# Fitting a nanobody to a DUF1795 protein

The starting design is a nanobody modelled with all three binding loops against a DUF1795 domain-containing protein from a Planctomycetaceae bacterium. Nothing here is measured in a lab: the structures and every outcome come from computational prediction.

Target sequence: MQRYKNHGIAFQYPEDWMLEEENNEGDTTITVTDGETSFWSLHLMRERPQVEEVIEEIETAFKGEYDEVDVERSIKQLARREAEAREISFVCLELVNTAFVRVFRTGRFTVMILCQATDHELEDARANFEAIADSLDVDLDGDILIS

Starting nanobody: QVQLVESGGGLVQPGGSLRLSCAASGSTSSISVTGWYRQAPGKQRELVAHIFRSGYAIYADSVKGRFTISRDNAKNTVYLQMNSLKPEDTAVYYCNEANYPDVVLYGPKNEDYYSWGQGTQVTVSS

Modelled complex:
């Protein structure tokens, strides 16, 4: 397992997966991928939108972009807190896909995890996604003490 | 930004073969997807094939068994080998490239997240 630690978060990911990071005006996206069709991404949103707003936006985006979208809703535990969760089935680039969304809000950012796998990788990818999510640690301290 | 240049189009008889090239310059992502699309006059642009950086490839049903997409990562070039060509394969062929997570999140039809080449004409004379 490889380890990422920066921006107040830490997680572990498979040794043969690749990591990319993008930073844009304080928002950060970290993506890890098996180099095929599966990826796990973590989005840190500095403006801290409400969880419901993020969920509504992602569901609307999928329903607007894909013809047949099935959404299953749940609550999951993640980084020792409750996260709104969605399991979204859709077809992208001729591939049957399942996306897993988890969203929670901290004192520092709103965190969205978006990961997805195509049908042919789903069983192995799901196990890896759960391992990454289980390793996720988030710095709970807000930034109100700075200044 | 990535810039894409297609080449290899031309005129060919039915049953013939052509090989298209899509050369990329600039920065590419390790999780990018490169695709070939085609558009015949008066028709919508349609997917032909796409390939991930790993070499995993997906084909439209209409070209399976006849076309092969491949990549040479050292040359940043993606190829489309077209065999057993038919008059209905006549179209302008475009390559594109996108960050795959963006394609998933914003949809495969959202052209804002793709870099597109200028296209190369393939004509299969009957």
């Amino acid at each position: 397992m490889q380890r990422y630690k920066n921006h107040g978060i830490a997680f572990q990911y498979p040794e043969d997966w690749m990591l990319e990071e993008e930073n844009n005006e304080g928002d950060t996206t970290i993506t890890v991928t098996d180099g095929e069709t599966s990826f796990w991404s973590l989005h840190l949103m500095r403006e801290r939108p409400q969880v419901e707003e993020v969920i509504e936006e992602i569901e609307t985006a999928f329903k607007g972009e894909y013809d047949e979208v099935d959404v299953e809703r749940s609550i999951k535990q993640l980084a020792r807190r409750e996260a709104e969760a969605r399991e979204i089935s859709f077809v992208c680039l001729e591939l049957v896909n399942t996306a897993f969304v988890r969203v929670f809000r901290t004192g520092r950012f709103t965190v969205m995890i978006l990961c997805q796998a195509t049908d042919h990788e789903l069983e192995d990818a799901r196990a890896n996604f759960e391992a990454i999510a289980d390793s996720l640690d988030v710095d709970l301290d807000g930034d109100i003490l700075i200044s | 930004q990535v810039q894409l240049v297609e080449s290899g189009g031309g005129l060919v008889q039915p049953g013939g073969s052509l090989r298209l090239s899509c050369a990329a310059s600039g920065s590419t992502s390790s999780i990018s997807v490169t695709g070939w699309y085609r558009q015949a006059p008066g028709k919508q642009r349609e997917l032909v094939a796409h390939i991930f950086r790993s070499g995993y490839a997906i084909y439209a049903d209409s070209v399976k068994g006849r076309f092969t997409i491949s990549r040479d990562n050292a040359k940043n070039t993606v190829y489309l080998q077209m065999n057993s060509l038919k008059p209905e394969d006549t179209a302008v062929y475009y390559c594109n490239e996108a960050n795959y997570p963006d394609v998933v999140l914003y949809g495969p039809k959202n052209e804002d997240y793709y870099s597109w080449g200028q296209g190369t004409q393939v004509t299969v004379s009957s």

Numbering runs sequentially along each chain, not by an antibody scheme. CDR1 lies by the target's Met18, Glu20 and Thr33, CDR2 meets its loops around Thr37 and Leu93, and CDR3 reaches its Phe39, Phe62, Tyr66 and Phe90. Each design is built from and compared with the best so far, called the working design.

## Across the three loops

What comes of changing the binder's Ser30 to Gly, Asn99 to Val and Asn110 to Ala? Ser30 touches target Met18 and hydrogen-bonds to Glu20, Asn99 grazes Glu20, and Asn110 has no lasting contact. Predicted affinity is lower. The pose shifts, Gly30 and Val99 hold nothing, and Ala110's backbone bonds to target Glu65. Losing the serine's bonds may contribute.

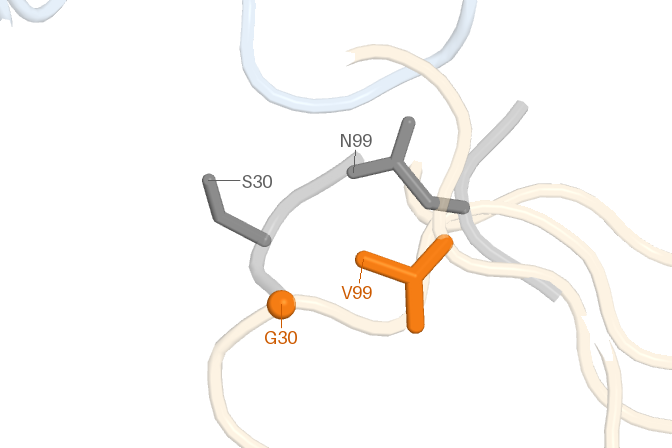
Ser30 to Gly and Asn99 to Val, with the old binder laid onto the new pose; close-ups show old side chains gray, new ones orange and target residues blue, though none is near enough here. Here and below, any dashes link polar atoms that lie close in one sampled model; the text follows the consensus of the predictions, so the two can differ.

How does the binder fare with Ile31 to Leu, Ser54 to Arg and Val104 to Ile? Ile31 touches target Thr33, Ser54 touches Glu36, and Val104 sits in a pocket of target Phe39, Phe62, Phe90 and Gln116. Predicted affinity is higher, and this becomes the working design. Leu31 adds target Glu20 and Thr31, Arg54 hydrogen-bonds to the target backbone at Asp16, Asp34 and Gly35, and Ile104 adds Cys92. Fuller packing and new bonds could both help.

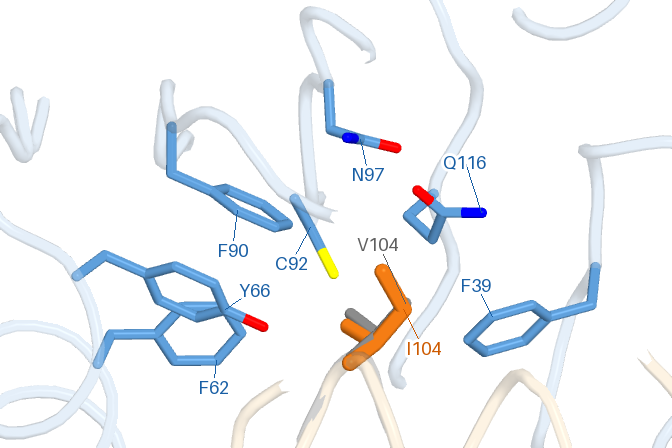
Val104 to Ile among target Phe39, Phe62, Phe90 and Cys92.

What about Tyr114 to Val alone? This binder tyrosine only brushes target Leu93. The substitution is predicted to diminish binding. Valine makes no lasting contact, but so small a loss explains little; the ring may help support CDR3.

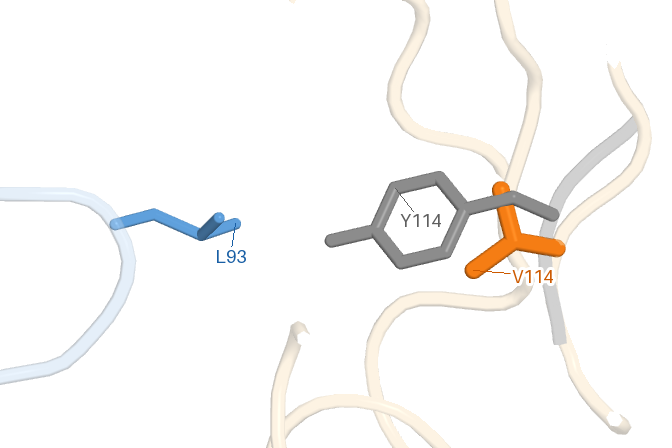
Tyr114 to Val beside target Leu93.

## CDR3 and the target's hydrophobic face

What follows from the binder's Phe52 to Ile, Val103 to Thr and Pro108 to Gly? Phe52 rests on target Glu36, Thr37 and Leu95, while Val103 and Pro108 both engage target Tyr66 and Leu93. The result scores far below the working design. With no reliable placement, one can only suspect reduced hydrophobic contact and a floppier CDR3.

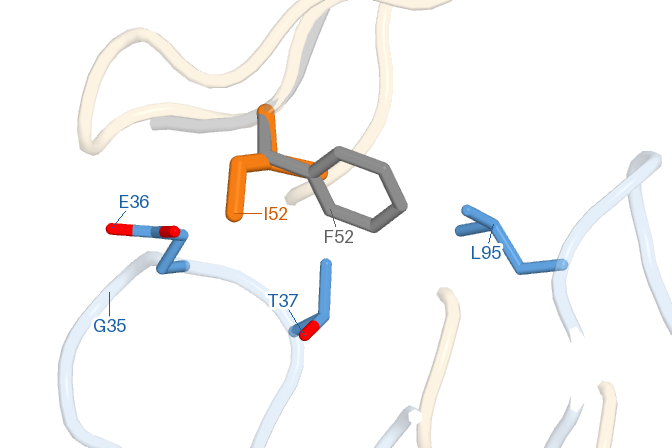
Phe52 to Ile, laid onto the earlier pose, near target Glu36, Thr37 and Leu95.

What if the binder takes Ile104 to Arg, Leu105 to Val and Tyr114 to Phe? Ile104 fills the pocket, Leu105 grazes target Ile58, Ala61 and Leu114, and Tyr114 skims Leu93. Predicted affinity is much lower, and the pose is uncertain. The cost of burying arginine's charge among phenylalanines is a plausible cause, though not isolated.

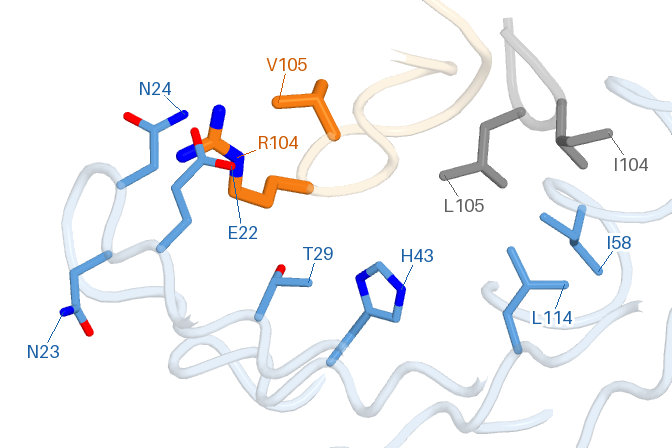
Ile104 to Arg and Leu105 to Val, laid onto the earlier pose, near target Glu22, His43, Ile58 and Leu114.

How do Ser30 to Thr, Leu31 to Val and Ile104 to Tyr affect the binder? The first two positions contact target Glu20, and the third occupies the pocket. Together the substitutions are predicted to diminish binding greatly. Val31 keeps its partners, Thr30 loses the side-chain bond to Glu20, and Tyr104 leaves all three phenylalanines, lying against target Cys92, Leu93, Asn97 and Gln116. Tyrosine may be too large to fit.

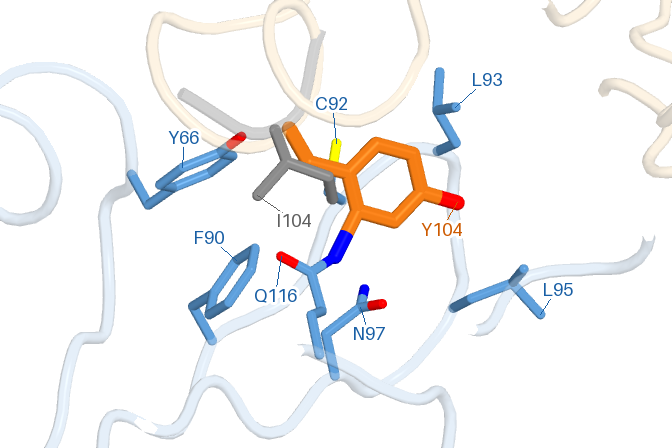
Ile104 to Tyr with target Cys92, Leu93, Asn97 and Gln116.

And the binder's Pro101 to Asp, Ile104 to Val and Gly107 to Tyr? Pro101 leans on target Phe39, Ile104 is in the pocket, and Gly107 skims target Glu65 and Tyr66. This scores far below the working design. The binder shifts, Asp101 just reaches target Glu20, and the other two lack stable contacts. Valine fits the pocket in the starting design, so suspicion falls on replacing the proline and glycine, which may shape the loop.

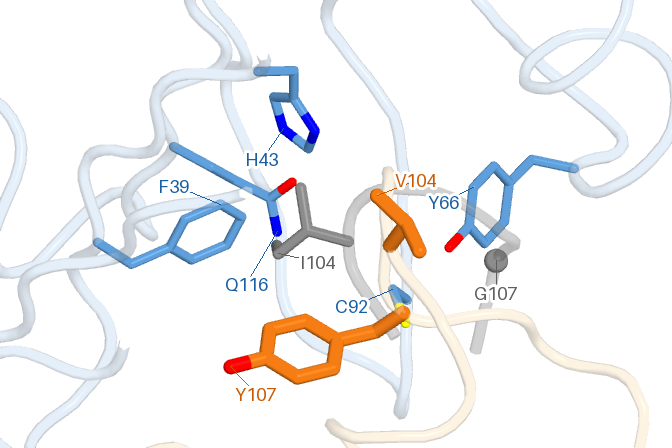
Ile104 to Val and Gly107 to Tyr, with the old binder laid onto the new pose, near target Phe39, Tyr66 and Cys92.

What happens with Tyr56 to Asp, Tyr100 to Trp and Pro108 to Met? Binder Tyr56 touches target Thr37 and His120; Tyr100 covers target Thr37, Phe39 and Leu93 and bonds to Asn97; Pro108 meets target Tyr66, Cys92 and Leu93. Predicted affinity is far lower. Asp56 sits near target Glu36 and Glu121, Trp100 loses the Asn97 bond, and Met108 keeps only Leu93. Charge repulsion probably compounds the lost contacts.

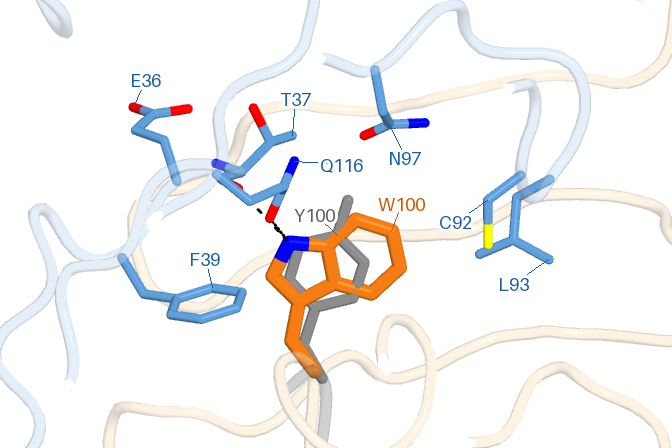
Tyr100 to Trp with target Thr37, Phe39, Leu93 and Asn97.

What does Ile104 to Asn do by itself? The binder's isoleucine nestles against the pocket's three phenylalanines. The substitution is predicted to diminish binding sharply, and no dependable pose emerges. Asparagine is similar in size but polar, which suggests that this site needs a hydrophobic side chain.

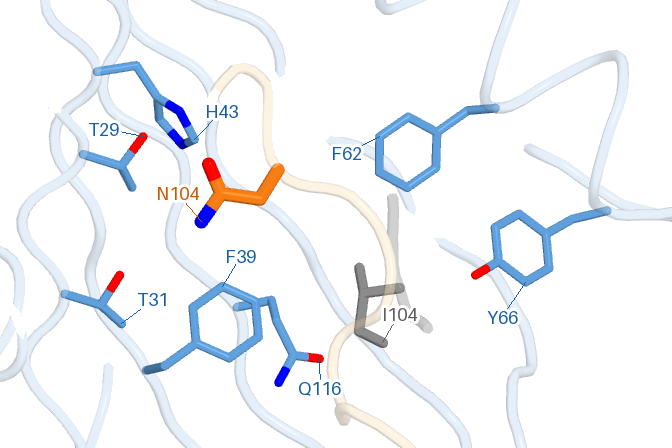
Ile104 to Asn, laid onto the earlier pose, near target Phe39, Phe62 and Tyr66.

## Around the target's Asp34 to Thr37 loop

Where do Thr28 to Ile, Arg53 to Ser and Asp112 to Glu leave the binder? Only Arg53 has a steady partner, target Gly35, which it touches and bonds to backbone to backbone. The trio is predicted to boost binding and joins the working design. Ser53 adds a side-chain hydrogen bond to Gly35's backbone, while Ile28 and Glu112 stay unengaged. That bond is a possible reason, although indirect effects cannot be excluded.

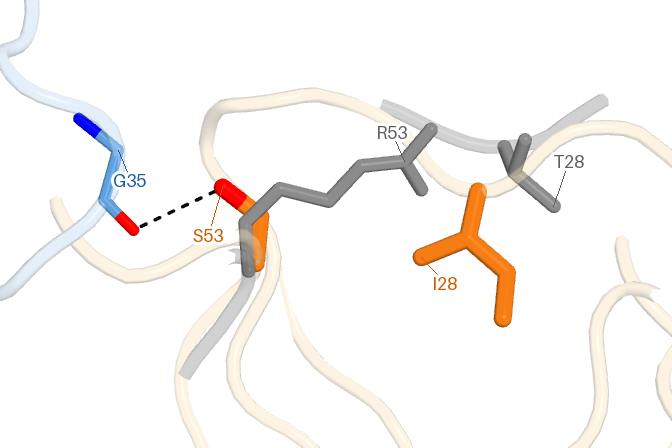
Arg53 to Ser and Thr28 to Ile, with target Gly35.

How does Tyr100 to Glu play out alone? The binder's ring now contacts target Thr37, Phe39, Leu93 and Gln116, with a hydrogen bond to Asn97. Predicted affinity is much lower. Glu100 bonds to Gln116 but loses Leu93 and Asn97. A carboxylate seems a poor replacement for a ring on this partly hydrophobic surface.

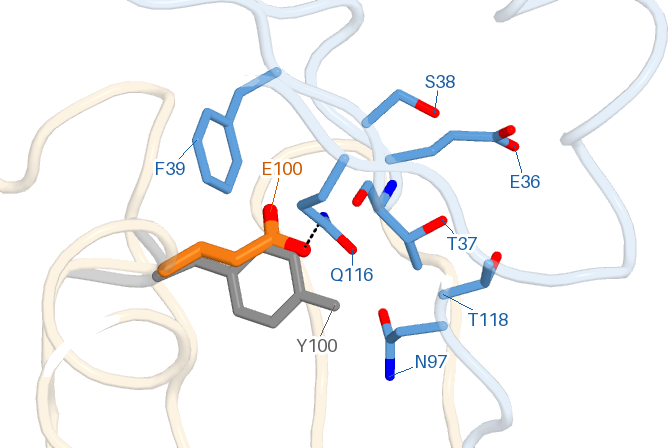
Tyr100 to Glu with target Thr37, Phe39, Asn97 and Gln116.

What of Arg54 to Thr, Tyr56 to Thr and Ile58 to Tyr in the binder's CDR2? Arg54 bonds to target backbone, Tyr56 lies on target Glu36, Thr37 and His120, and Ile58 touches Leu95. The combination scores far below the working design. Both threonines bond to Glu36, but Arg54's bonds vanish and Tyr58 scarcely reaches Leu95. The new bonds apparently cannot replace the reach of the longer side chains.

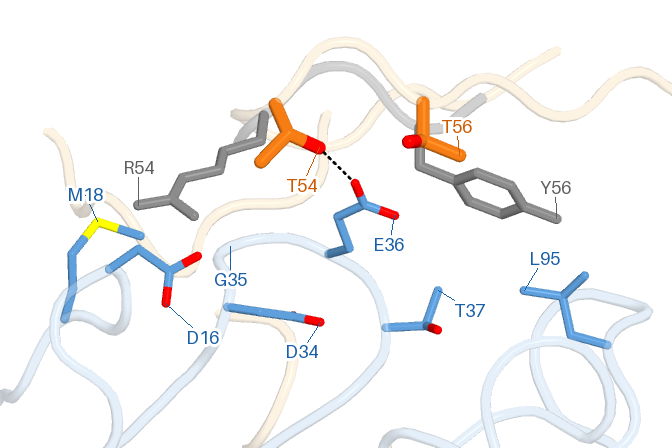
Arg54 to Thr and Tyr56 to Thr with target Asp16, Asp34, Gly35 and Glu36.

What results from the binder's Ser30 to Thr, Phe52 to Leu and Ile104 to Leu? Ser30 holds target Met18 and Glu20, Phe52 covers Glu36, Thr37 and Leu95, and Ile104 fills the pocket. Predicted affinity is about unchanged, so the working design stays. Leu52 keeps the same partners, Leu104 trades target Phe39 and Phe62 for Asn97, and Thr30 disengages. New bonds from binder Ser32 and His50 to the target backbone may offset the losses.

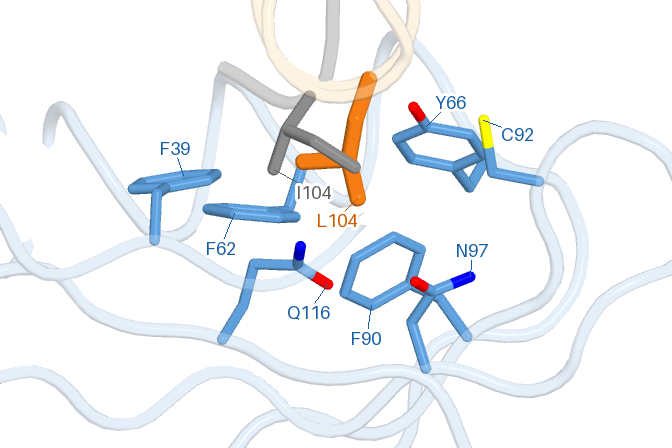
Ile104 to Leu with target Phe90, Cys92, Asn97 and Gln116.

How about Phe52 to His, Tyr100 to Trp and Ile104 to Phe? Binder Phe52 reaches target Leu95, Tyr100 engages Leu93 and Asn97, and Ile104 sits in the pocket. These substitutions are predicted to diminish binding substantially. His52 and Trp100 gain bonds to target backbone but lose those partners. Phe104 stays in the pocket, yet neighbouring binder Val103 loses target Tyr66 and Leu93, suggesting that added bulk displaces the loop.

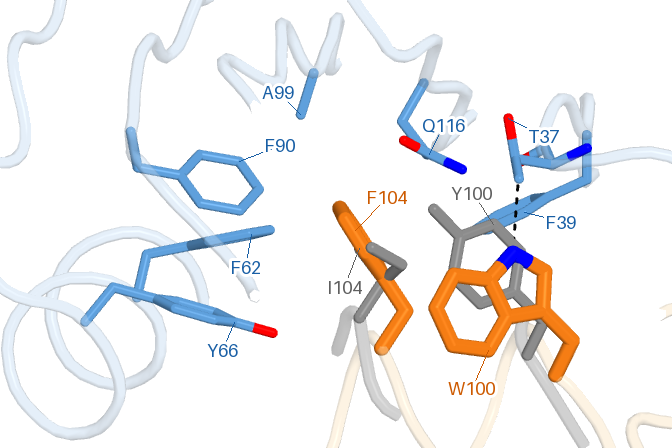
Ile104 to Phe and Tyr100 to Trp with target Thr37, Phe39, Phe62 and Phe90.

## The target strands bearing Glu20 and Phe39

What do Ser29 to Trp, Ser30 to Lys and Tyr100 to Lys bring? Both binder serines hydrogen-bond to target Glu20, and Tyr100 covers target Phe39 and Leu93. Predicted affinity is far lower, with no trustworthy pose to inspect. Putting a charge at position 100 may hurt, as glutamate seems to, but the serine replacements could also matter.

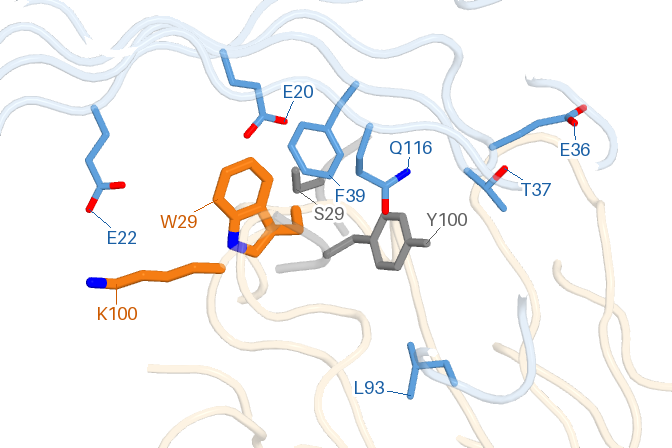
Tyr100 to Lys and Ser29 to Trp, laid onto the earlier pose, near target Glu20, Phe39 and Leu93.

What is the effect of Ser29 to Arg alone? The binder's serine hydrogen-bonds to target Glu20. This design scores above the working design and replaces it. Arg29 lies against Glu20 and forms salt bridges with target Glu20 and Glu22, while binder Leu31 moves its contacts toward target Gly35 and Thr37. A long, positive side chain likely suits this acidic pair.

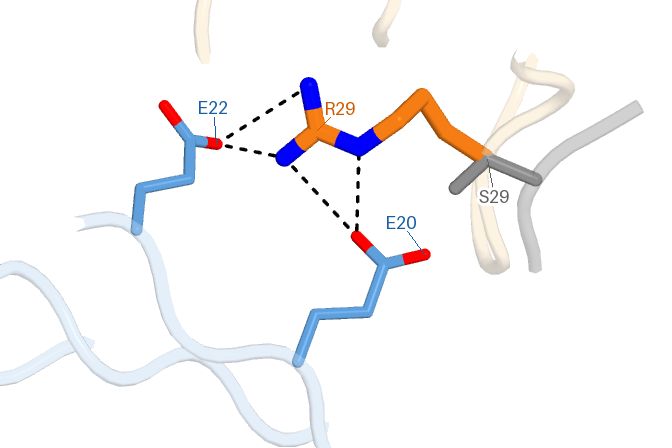
Ser29 to Arg with target Glu20 and Glu22.

How does the binder respond to Pro101 to Phe? The proline rests on target Phe39. Predicted affinity is much lower. Phe101 keeps Phe39 and adds target Ser41 and His43, while binder Ser30, Ser53 and Tyr56 lose some packing. The contacts do not readily explain so large a drop; proline's rigidity may matter more than extra surface.

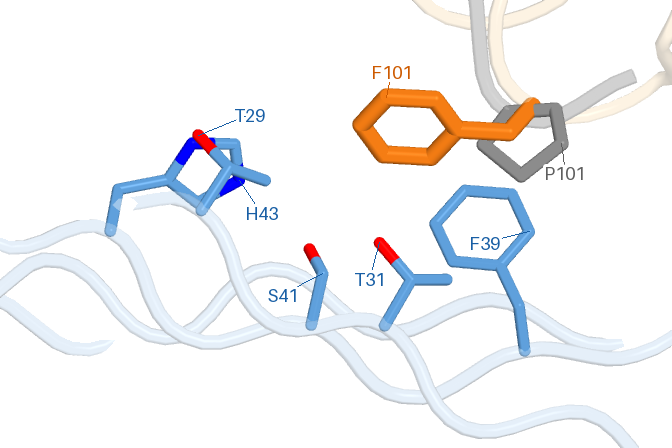
Pro101 to Phe with target Phe39, Ser41 and His43.

## The whole interface

The best design carries Thr28 to Ile, Ser29 to Arg, Ile31 to Leu, Arg53 to Ser, Ser54 to Arg, Val104 to Ile and Asp112 to Glu. Its predicted affinity is far higher than the starting design's, and its interface is confidently modelled.

Final sequence: QVQLVESGGGLVQPGGSLRLSCAASGSIRSLSVTGWYRQAPGKQRELVAHIFSRGYAIYADSVKGRFTISRDNAKNTVYLQMNSLKPEDTAVYYCNEANYPDVILYGPKNEEYYSWGQGTQVTVSS

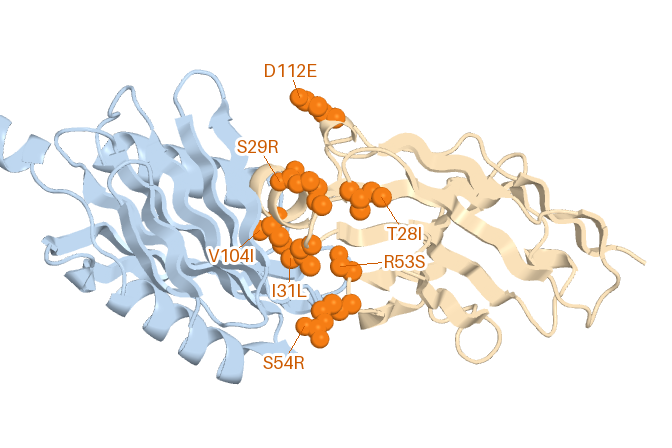
The final complex, with the target pale blue, the binder pale orange and side chains that differ from the start as orange spheres.

The predictions favor a branched, nonpolar side chain at binder position 104 for the target's phenylalanine pocket: isoleucine in the best design, with valine and leucine apparently tolerated. Nearby they favor the binder's Tyr100 against target Phe39, Leu93 and Asn97, and keeping its Pro101 and Tyr114. At the polar edge they favor Arg29 facing target Glu20 and Glu22. Binder Ser53 and Arg54 along the target's Gly35 loop, Tyr56 beside it and Pro108 against target Tyr66 also look useful, though that evidence comes only from combined substitutions.

The predictions argue most directly against polar asparagine at binder position 104, glutamate at 100 and phenylalanine at 101. Less directly, they disfavor charged or aromatic residues at 104, tryptophan or lysine at 100, and an acid at 56 beside the target's glutamates.